# Nanobody mutations at the surface of a lipocalin-like protein

The target is a lipocalin-like domain-containing protein from *Lachnospira eligens*.

Target sequence: MSEIASNNQKSLNDILIGTWITTSGTADSTARIYKFYESGIMDSYIGSLKDEPLTGSYELDNDKIYMSYFERSNPKENDKTPFTVVSYDENEIIVTAMGKTITWKRYE

Starting nanobody: QVQLQESGGGLVQAGGSLRLSCAASGYTSSIYLMGWYRQAPGKEREFVAAILRRGGTAYADSVKGRFTISRDNAKNTVYLQMNSLKPEDTAVYYCAAYELDPVDFPYWGQGTQVTVSS

Backbone model:
Amino acid sequence: MSEIASNNQKSLNDILIGTWITTSGTADSTARIYKFYESGIMDSYIGSLKDEPLTGSYELDNDKIYMSYFERSNPKENDKTPFTVVSYDENEIIVTAMGKTITWKRYE
Amino acid sequence: QVQLQESGGGLVQAGGSLRLSCAASGYTSSIYLMGWYRQAPGKEREFVAAILRRGGTAYADSVKGRFTISRDNAKNTVYLQMNSLKPEDTAVYYCAAYELDPVDFPYWGQGTQVTVSS
Repeated sequence: MSEIASNNQKSLNDILIGTWITTSGTADSTARIYKFYESGIMDSYIGSLKDEPLTGSYELDNDKIYMSYFERSNPKENDKTPFTVVSYDENEIIVTAMGKTITWKRYE
Repeated sequence: QVQLQESGGGLVQAGGSLRLSCAASGYTSSIYLMGWYRQAPGKEREFVAAILRRGGTAYADSVKGRFTISRDNAKNTVYLQMNSLKPEDTAVYYCAAYELDPVDFPYWGQGTQVTVSS
């Protein structure tokens, strides 16, 4: 009798909800903080969480995260360089875009 | 492919105003976000303001209400109007331009010095 493999991973959609910091590795002021809401709203902080974000919307379609800022409501139509998710868990998401690999860490 | 040239820095008394410019040249069609950072001696570079190609803006808490970022898309130029300047605004101001969101290596200008005397 084959064993049922334990699957403790949440879906990417569920994991994505919350706050994530990217690391540029070398330039502290260029780190980005993303906050993804269940509603499909996202905030992109170019500075710290005390600074103003750029607000927009996002859509997850399979392994791709589409984002569109402010006046655009259709991320999939408006984002020509979506992030492709390579791997994920509850505390770390690895994405690629335009040939670059970027690590997102869950942020509080 | 993208070069950024800042201008407009200088010496100004507290309470005064300056307007910085950043002209982008080269392959600029992929740039979606431009902004300003600043670095005072002995401190880390910090975010000041940013503007999306279509006009949305964000400001650092420390400059909100005093600084205004704007964009002339025909000239590929971003401006930072700095009003009510304070000695703590003294820094080298750097223009940045982003092709990716997020980017750990934006294009950077060479910087322009802003000095606010008390």

Numbering is sequential along each chain and follows no antibody scheme. All structures and binding effects described here are computed predictions rather than measurements.

The site combines hydrophobic and aromatic residues with charged and polar loops. In the starting model, binder L33 of CDR1 rests against target I46 and L54, and binder L52 of CDR2 against target L54 and Y69. Binder Y59 pairs its backbone with that of target E52, which also forms a salt bridge with binder K64. In CDR3, D101 makes a salt bridge with target R32, and P102 touches target F83.

## Round 1

L33Y+Y59E is predicted to bind much more weakly than the starting design, which remains the current lead. No reliable pose emerges. A larger residue at binder position 33 may crowd target I46 and L54, and the new glutamate may repel target E52.

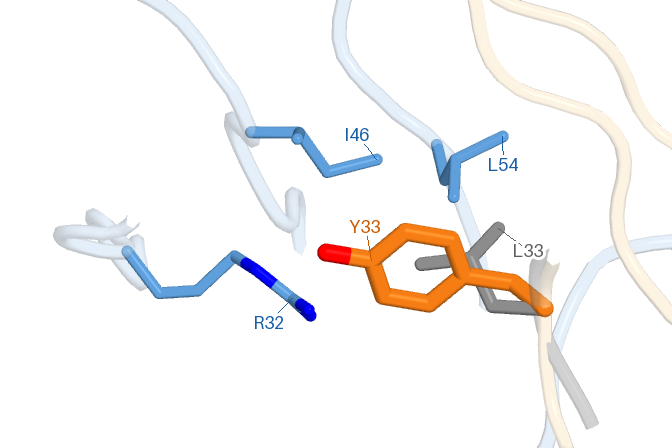
L33Y superposed on the earlier pose, with the old side chain gray, the new one orange and target R32, I46 and L54 blue. These views use one predicted model apiece and draw its polar contacts as dashes; the text goes by what most predictions agree on, which may be fewer bonds.

## Round 2

Y32R+P102F is predicted to bind more tightly and becomes the current lead. Where proline touches only target F83, binder F102 lies against target Y34, M42, M67, S68, Y69 and F83, with a backbone hydrogen bond to Y34. A phenyl ring suits this pocket rich in aromatics and methionine. Binder position 32, meanwhile, loses its hydrogen bond to target R32 and places a positive charge near target R72. The contacts therefore suggest that F102 drives the gain, although neither mutation is tested alone.

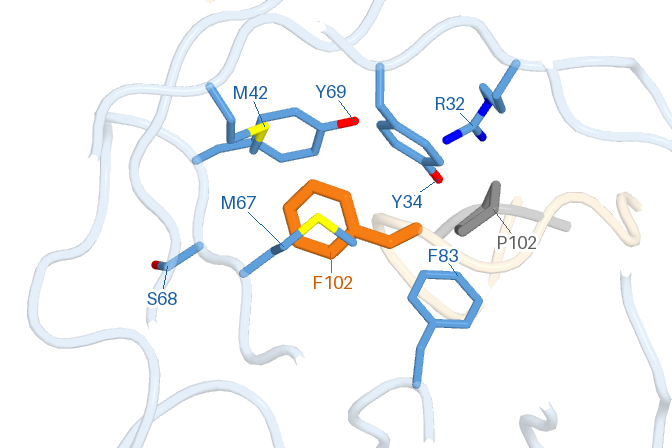
P102F, with the old binder superposed on the new pose, beside target Y34, M42, M67, Y69 and F83.

## Round 3

R32I+T57L+L100K+F105W is predicted to be harmful and is dropped. Binder K100 gains a salt bridge with target D79, I32 removes the like-charge pairing but finds no steady partner, and L57 stays peripheral. Binder W105 keeps contact with target K100 but exchanges target S24 and S29 for I102. Several of these changes look favorable, so the contacts do not readily explain the loss.

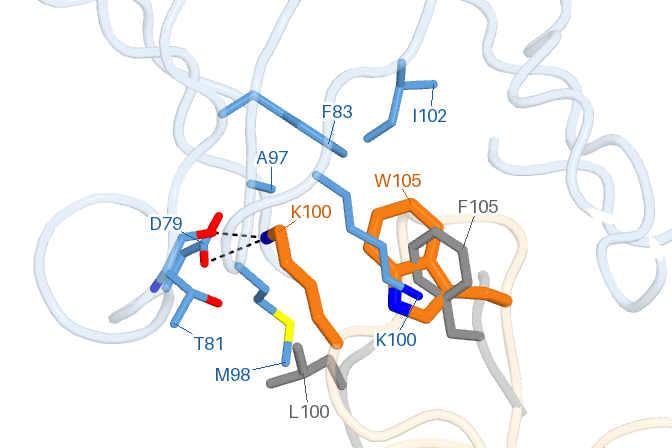
L100K+F105W with target D79, T81, F83, K100 and I102.

## Round 4

Predicted binding is far weaker with L33S+L52Q+G55D+F102M, and the binder cannot be placed with confidence. Polar residues replace the leucines that cover target I46, L54 and Y69, and the pocket loses its phenyl ring. Binder D55 could also repel target E71.

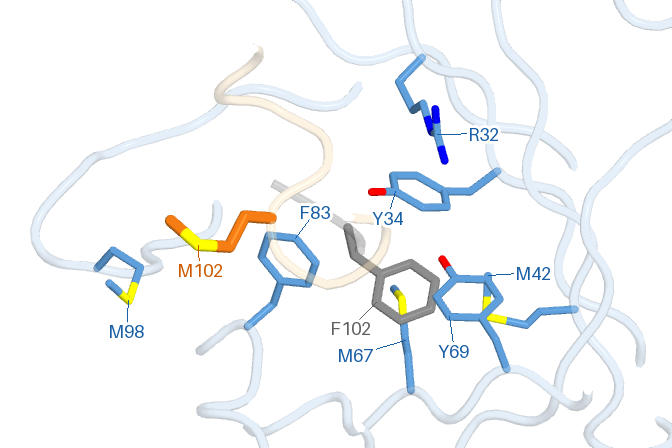
F102M with target Y34, M42, M67, Y69 and F83.

## Round 5

L33V+Y98G+F102W+F105Q is predicted to be severely damaging. With no dependable structure, the causes are conjectural. Glycine cannot reproduce the hydrogen bond from binder Y98 to target T30, valine may fall short of target I46, and tryptophan may not fit the pocket.

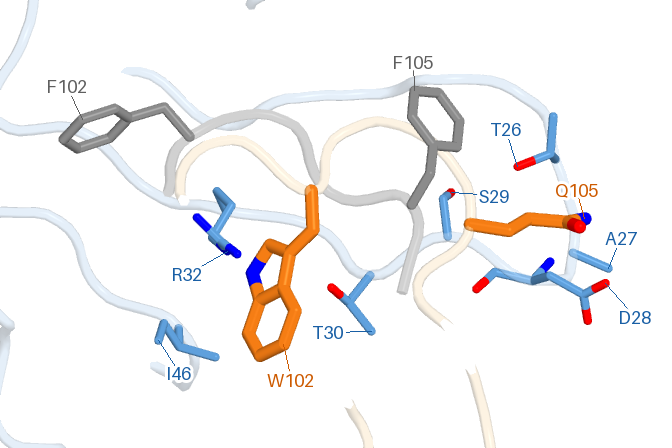
F102W+F105Q overlaid on the earlier pose, with target D28, S29, T30, R32 and I46.

## Round 6

R54Y+V103I is predicted to be tolerated, with no clear gain, so the current lead stands. Binder Y54 keeps the backbone hydrogen bond to target E71, an interaction that needs no particular side chain, and also reaches target E77. Binder I103 touches target F83 just as valine does.

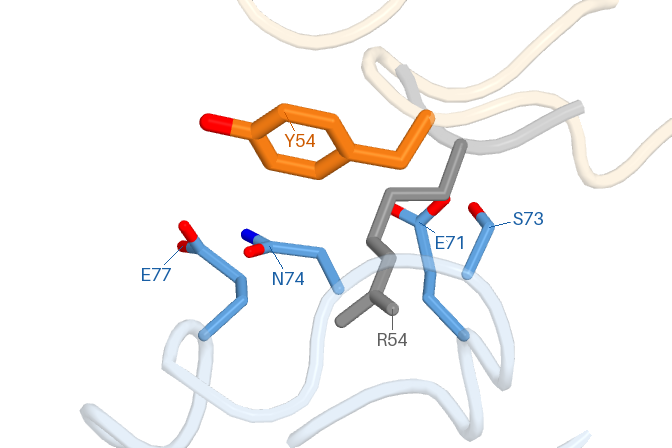
R54Y with target E71, S73, N74 and E77.

## Round 7

With R54P+G56E+Y98R+D104S, the nanobody is predicted to bind far more weakly. Its placement is uncertain. Proline may distort the CDR2 backbone where it bonds to target E71, and binder E56 adds a like charge nearby. The tyrosine that bonds to target T30 is also gone.

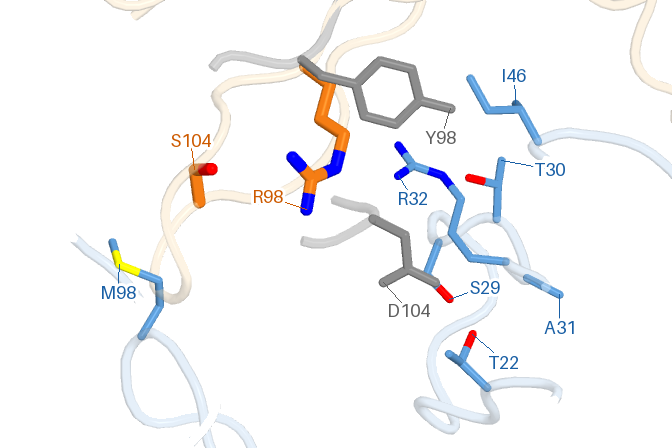
Y98R+D104S overlaid on the earlier pose, with target S29, T30, R32 and I46.

## Round 8

R53K+P106L is predicted to be harmless but offers no advantage, and is not kept. Both positions are marginal: binder K53 only grazes target E71, as arginine does, and L106 gives up faint contact with target D28–T30. Elsewhere, hydrogen bonds to target T30 are lost, perhaps offset by new contacts with target L54 and K100.

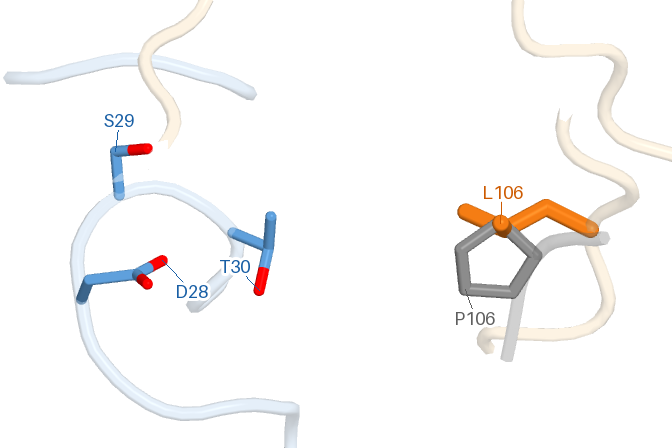
P106L with target D28, S29 and T30.

## Round 9

L52W+Y98Q+V103D+D104T is predicted to be very harmful, and yields no trustworthy complex. Binder D103 would put a charge where valine meets the nonpolar ring of target F83, while W52 may be too bulky beside target L54 and Y69. Binder Y98 is again replaced.

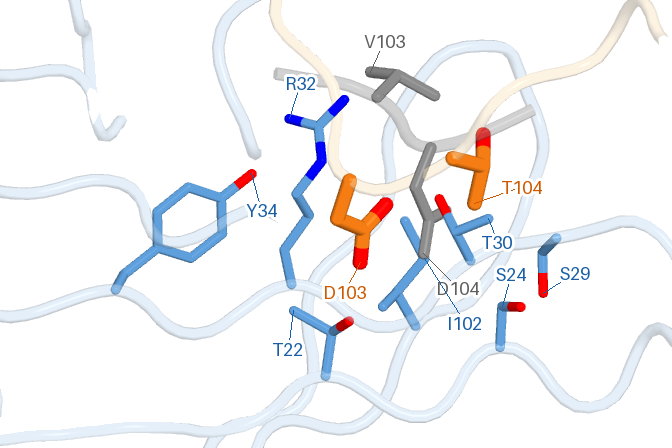
V103D+D104T overlaid on the earlier pose, with target T22, S24, T30, R32 and Y34.

## Round 10

Much weaker binding is predicted for G56V+T57W+Y98L+D101T. Binder D101 has a salt bridge with target R72 and backbone hydrogen bonds to target R32 and Y69, whereas T101 holds no stable contact. Binder L98 lacks the hydroxyl to bond with target T30. These polar losses plausibly dominate, since binder positions 56 and 57 stay on the fringe.

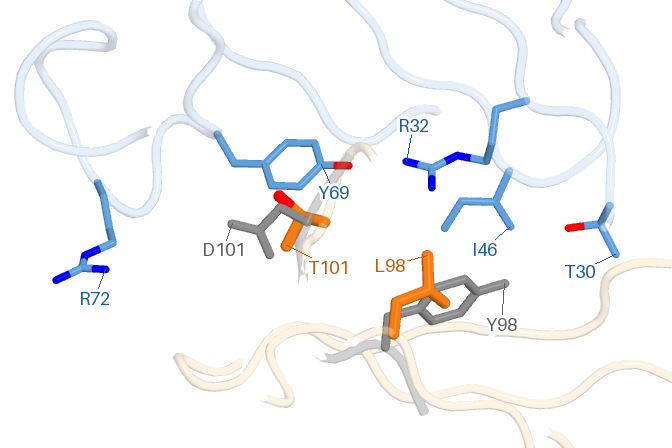
Y98L+D101T with target T30, R32, I46, Y69 and R72.

## Round 11

R54Y+G56R+D104E+F105T is predicted to be advantageous and is carried forward. Binder E104 keeps the backbone pairing with target T30, and its longer side chain hydrogen-bonds to target T22 and S24. Binder T105 trades phenylalanine's contacts with target S24, S29 and K100 for a hydrogen bond to S29. Polar side chains appear well matched to this hydroxyl-rich patch.

Binder Y54 preserves the contacts with target E71, and R56 remains peripheral. Binder R32 also leaves target R72 for a salt bridge with target D79, so the gain may have several sources.

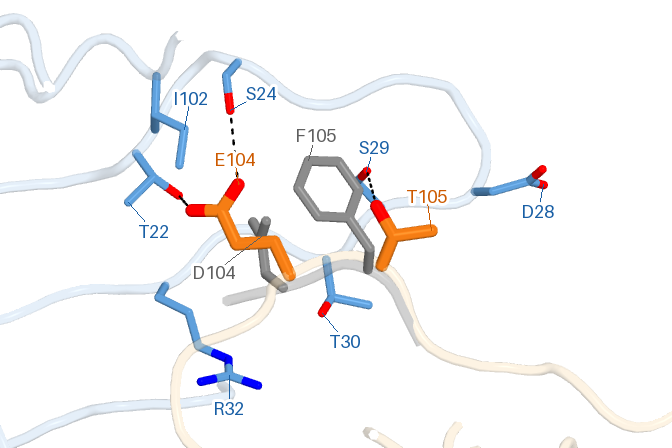
D104E+F105T with target T22, S24, S29 and T30.

## Round 12

L52V+L100N+D101N+V103I is predicted to bind more tightly and takes over as the current lead. Binder V52 retains leucine's partners. Binder N100 adds a hydrogen bond to target T81, and N101 recovers a backbone bond to target Y69. Binder I103 gives up a backbone bond to target R32 but nestles against target A97, M98 and K100. In CDR2, Y54 now bonds to target R72. Since the round 6 variant carries V103I without a gain, any benefit from it may depend on its neighbors.

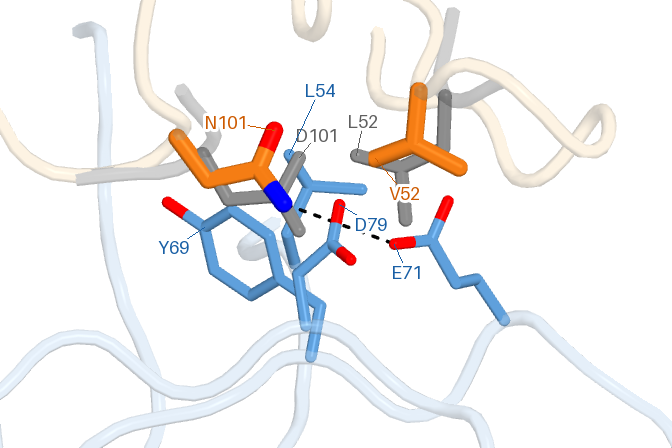
L52V+D101N with target L54, Y69, E71 and D79.

## Round 13

L33A+I103Y is predicted to be highly damaging, leaving the binding mode unresolved. Alanine is probably too short to cover target I46, and tyrosine may not fit against target A97, M98 and K100.

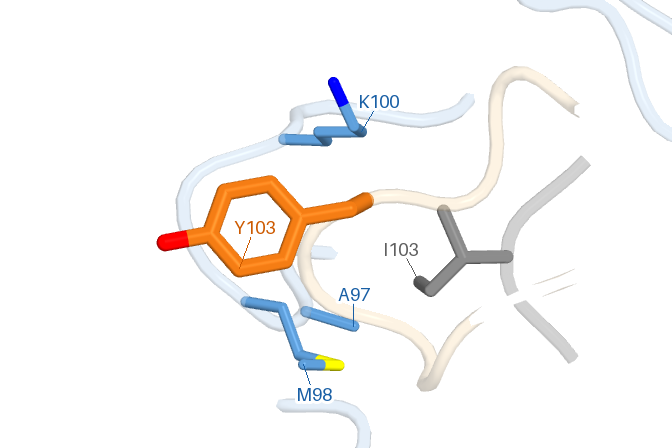
I103Y overlaid on the earlier pose, with target A97, M98 and K100.

## Round 14

The Y59F+Y98L variant is predicted to bind much more weakly. Binder F59 keeps its backbone hydrogen bonds with target E52 but no longer rests against it, and L98 loses the bond to target T30. The salt bridge to target D79 and some CDR2 contacts with target E71 also disappear. Y98L is shared with round 10, which makes it a suspect without isolating it.

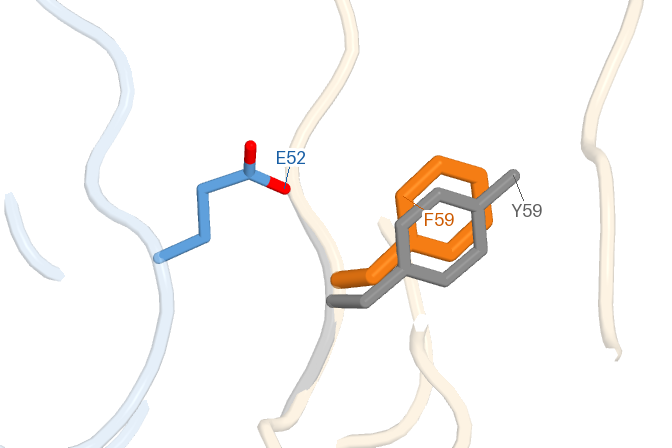
Y59F with target E52.

## Round 15

V52L+R56G+N101D+I103F is predicted to be harmful. Binder G56 loses arginine's hydrogen bond to the backbone of target F70, and D101 loses the backbone bond to target Y69. Binder F103 shifts from target K100 toward F83, while L52 keeps valine's partners. The lost polar contacts, including the salt bridge to target D79, may outweigh new backbone bonds to target R32 and Y34.

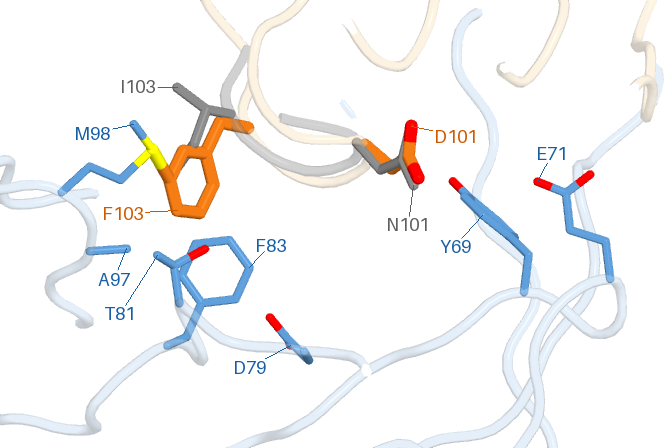
N101D+I103F with target Y69, D79, F83, A97 and M98.

## Round 16

Predicted binding weakens sharply with L33P+V52Y+Y54W+T105K, and no credible pose is found. Proline may distort CDR1 beside target I46, the larger aromatics may crowd target Y69 and E71, and lysine may forfeit threonine's bond to target S29.

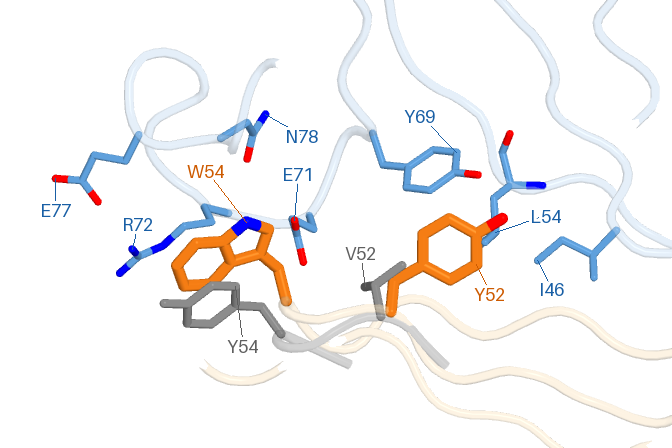
V52Y+Y54W overlaid on the earlier pose, with target L54, Y69, E71 and R72.

## Round 17

L33H+Y98P+N101D+E104V is predicted to be strongly damaging. The model is too uncertain to assign contacts, but binder P98 and V104 lack the polar groups that bond to target T30 and T22, respectively. Histidine is also a less hydrophobic partner for target I46.

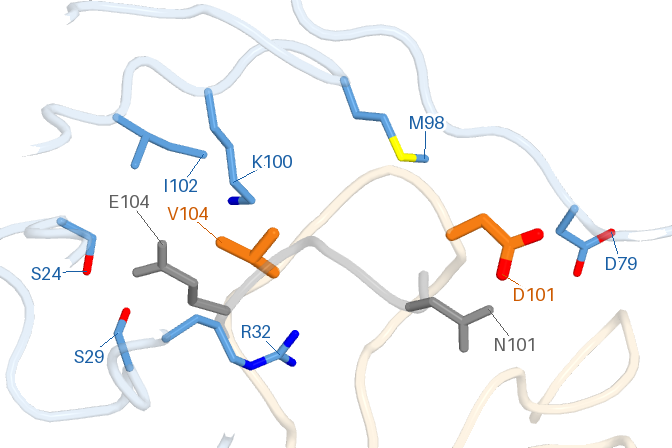
N101D+E104V overlaid on the earlier pose, with target S24, S29, R32 and D79.

## Round 18

F102P+E104D, which restores two starting residues, is predicted to bind far more weakly. Binder P102 touches target Y69 and makes a backbone bond to target Y34, but vacates most of the pocket. Binder D104 loses target T22 yet remains well connected through target S24 and T30. The emptied pocket is thus the likelier cause, although the salt bridge to target D79 is lost as well.

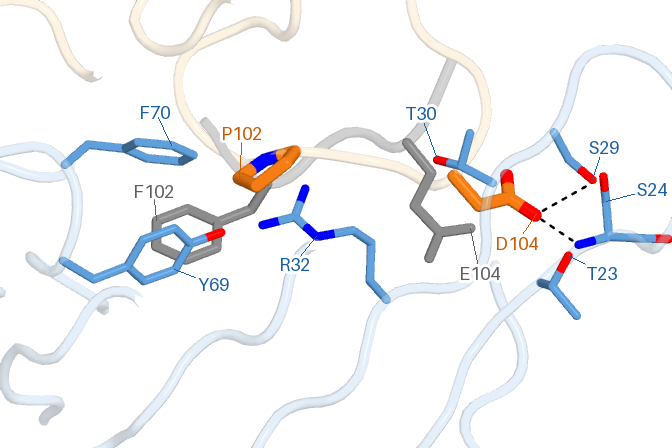
F102P+E104D with target T23, S24, S29, T30 and Y69.

## The resulting design

The best design is that of round 12. It carries Y32R+L52V+R54Y+G56R+L100N+D101N+P102F+V103I+D104E+F105T and is predicted to bind much more tightly than the start, with a confidently modelled interface.

Final nanobody: QVQLQESGGGLVQAGGSLRLSCAASGYTSSIRLMGWYRQAPGKEREFVAAIVRYGRTAYADSVKGRFTISRDNAKNTVYLQMNSLKPEDTAVYYCAAYENNFIETPYWGQGTQVTVSS

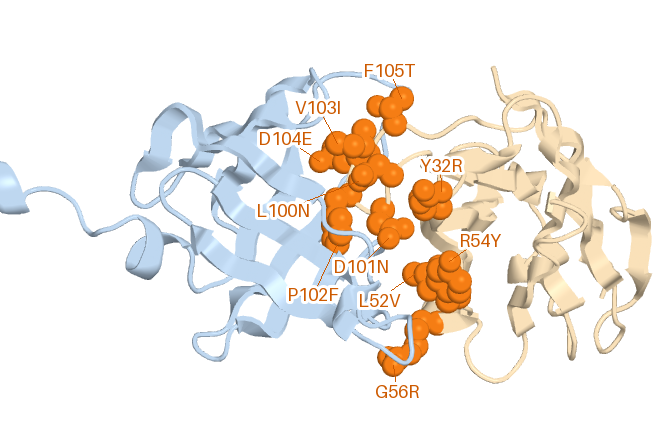
The final complex, with the target pale blue, the binder pale orange and side chains that differ from the start as orange spheres.

## What the predictions favor

Because mutations are always tested in groups, preferences at single positions are inferred. The predictions favor a hydrophobic CDR3 tip, with phenylalanine at binder position 102 in the pocket of target Y34, M42, M67, Y69 and F83, and an aliphatic residue at 103. Around the tip they favor hydrogen bonding: binder Y98 to target T30, N100 to target T81, the N101 backbone to target R32 and Y69, E104 to target T22, and T105 to target S29.

Outside CDR3, they favor binder L33 against target I46 and valine or leucine at binder position 52 against target L54 and Y69. Binder Y54 and R56 engage the target F70–R72 loop, binder Y59 and K64 hold target E52, and binder R32 pairs with target D79.

Every variant that replaces binder L33 or Y98, or removes F102, is predicted to bind much more weakly. The predictions also argue against aromatics at binder positions 52 and 103, new acidic residues near target E52 or E71, and prolines introduced at contact positions.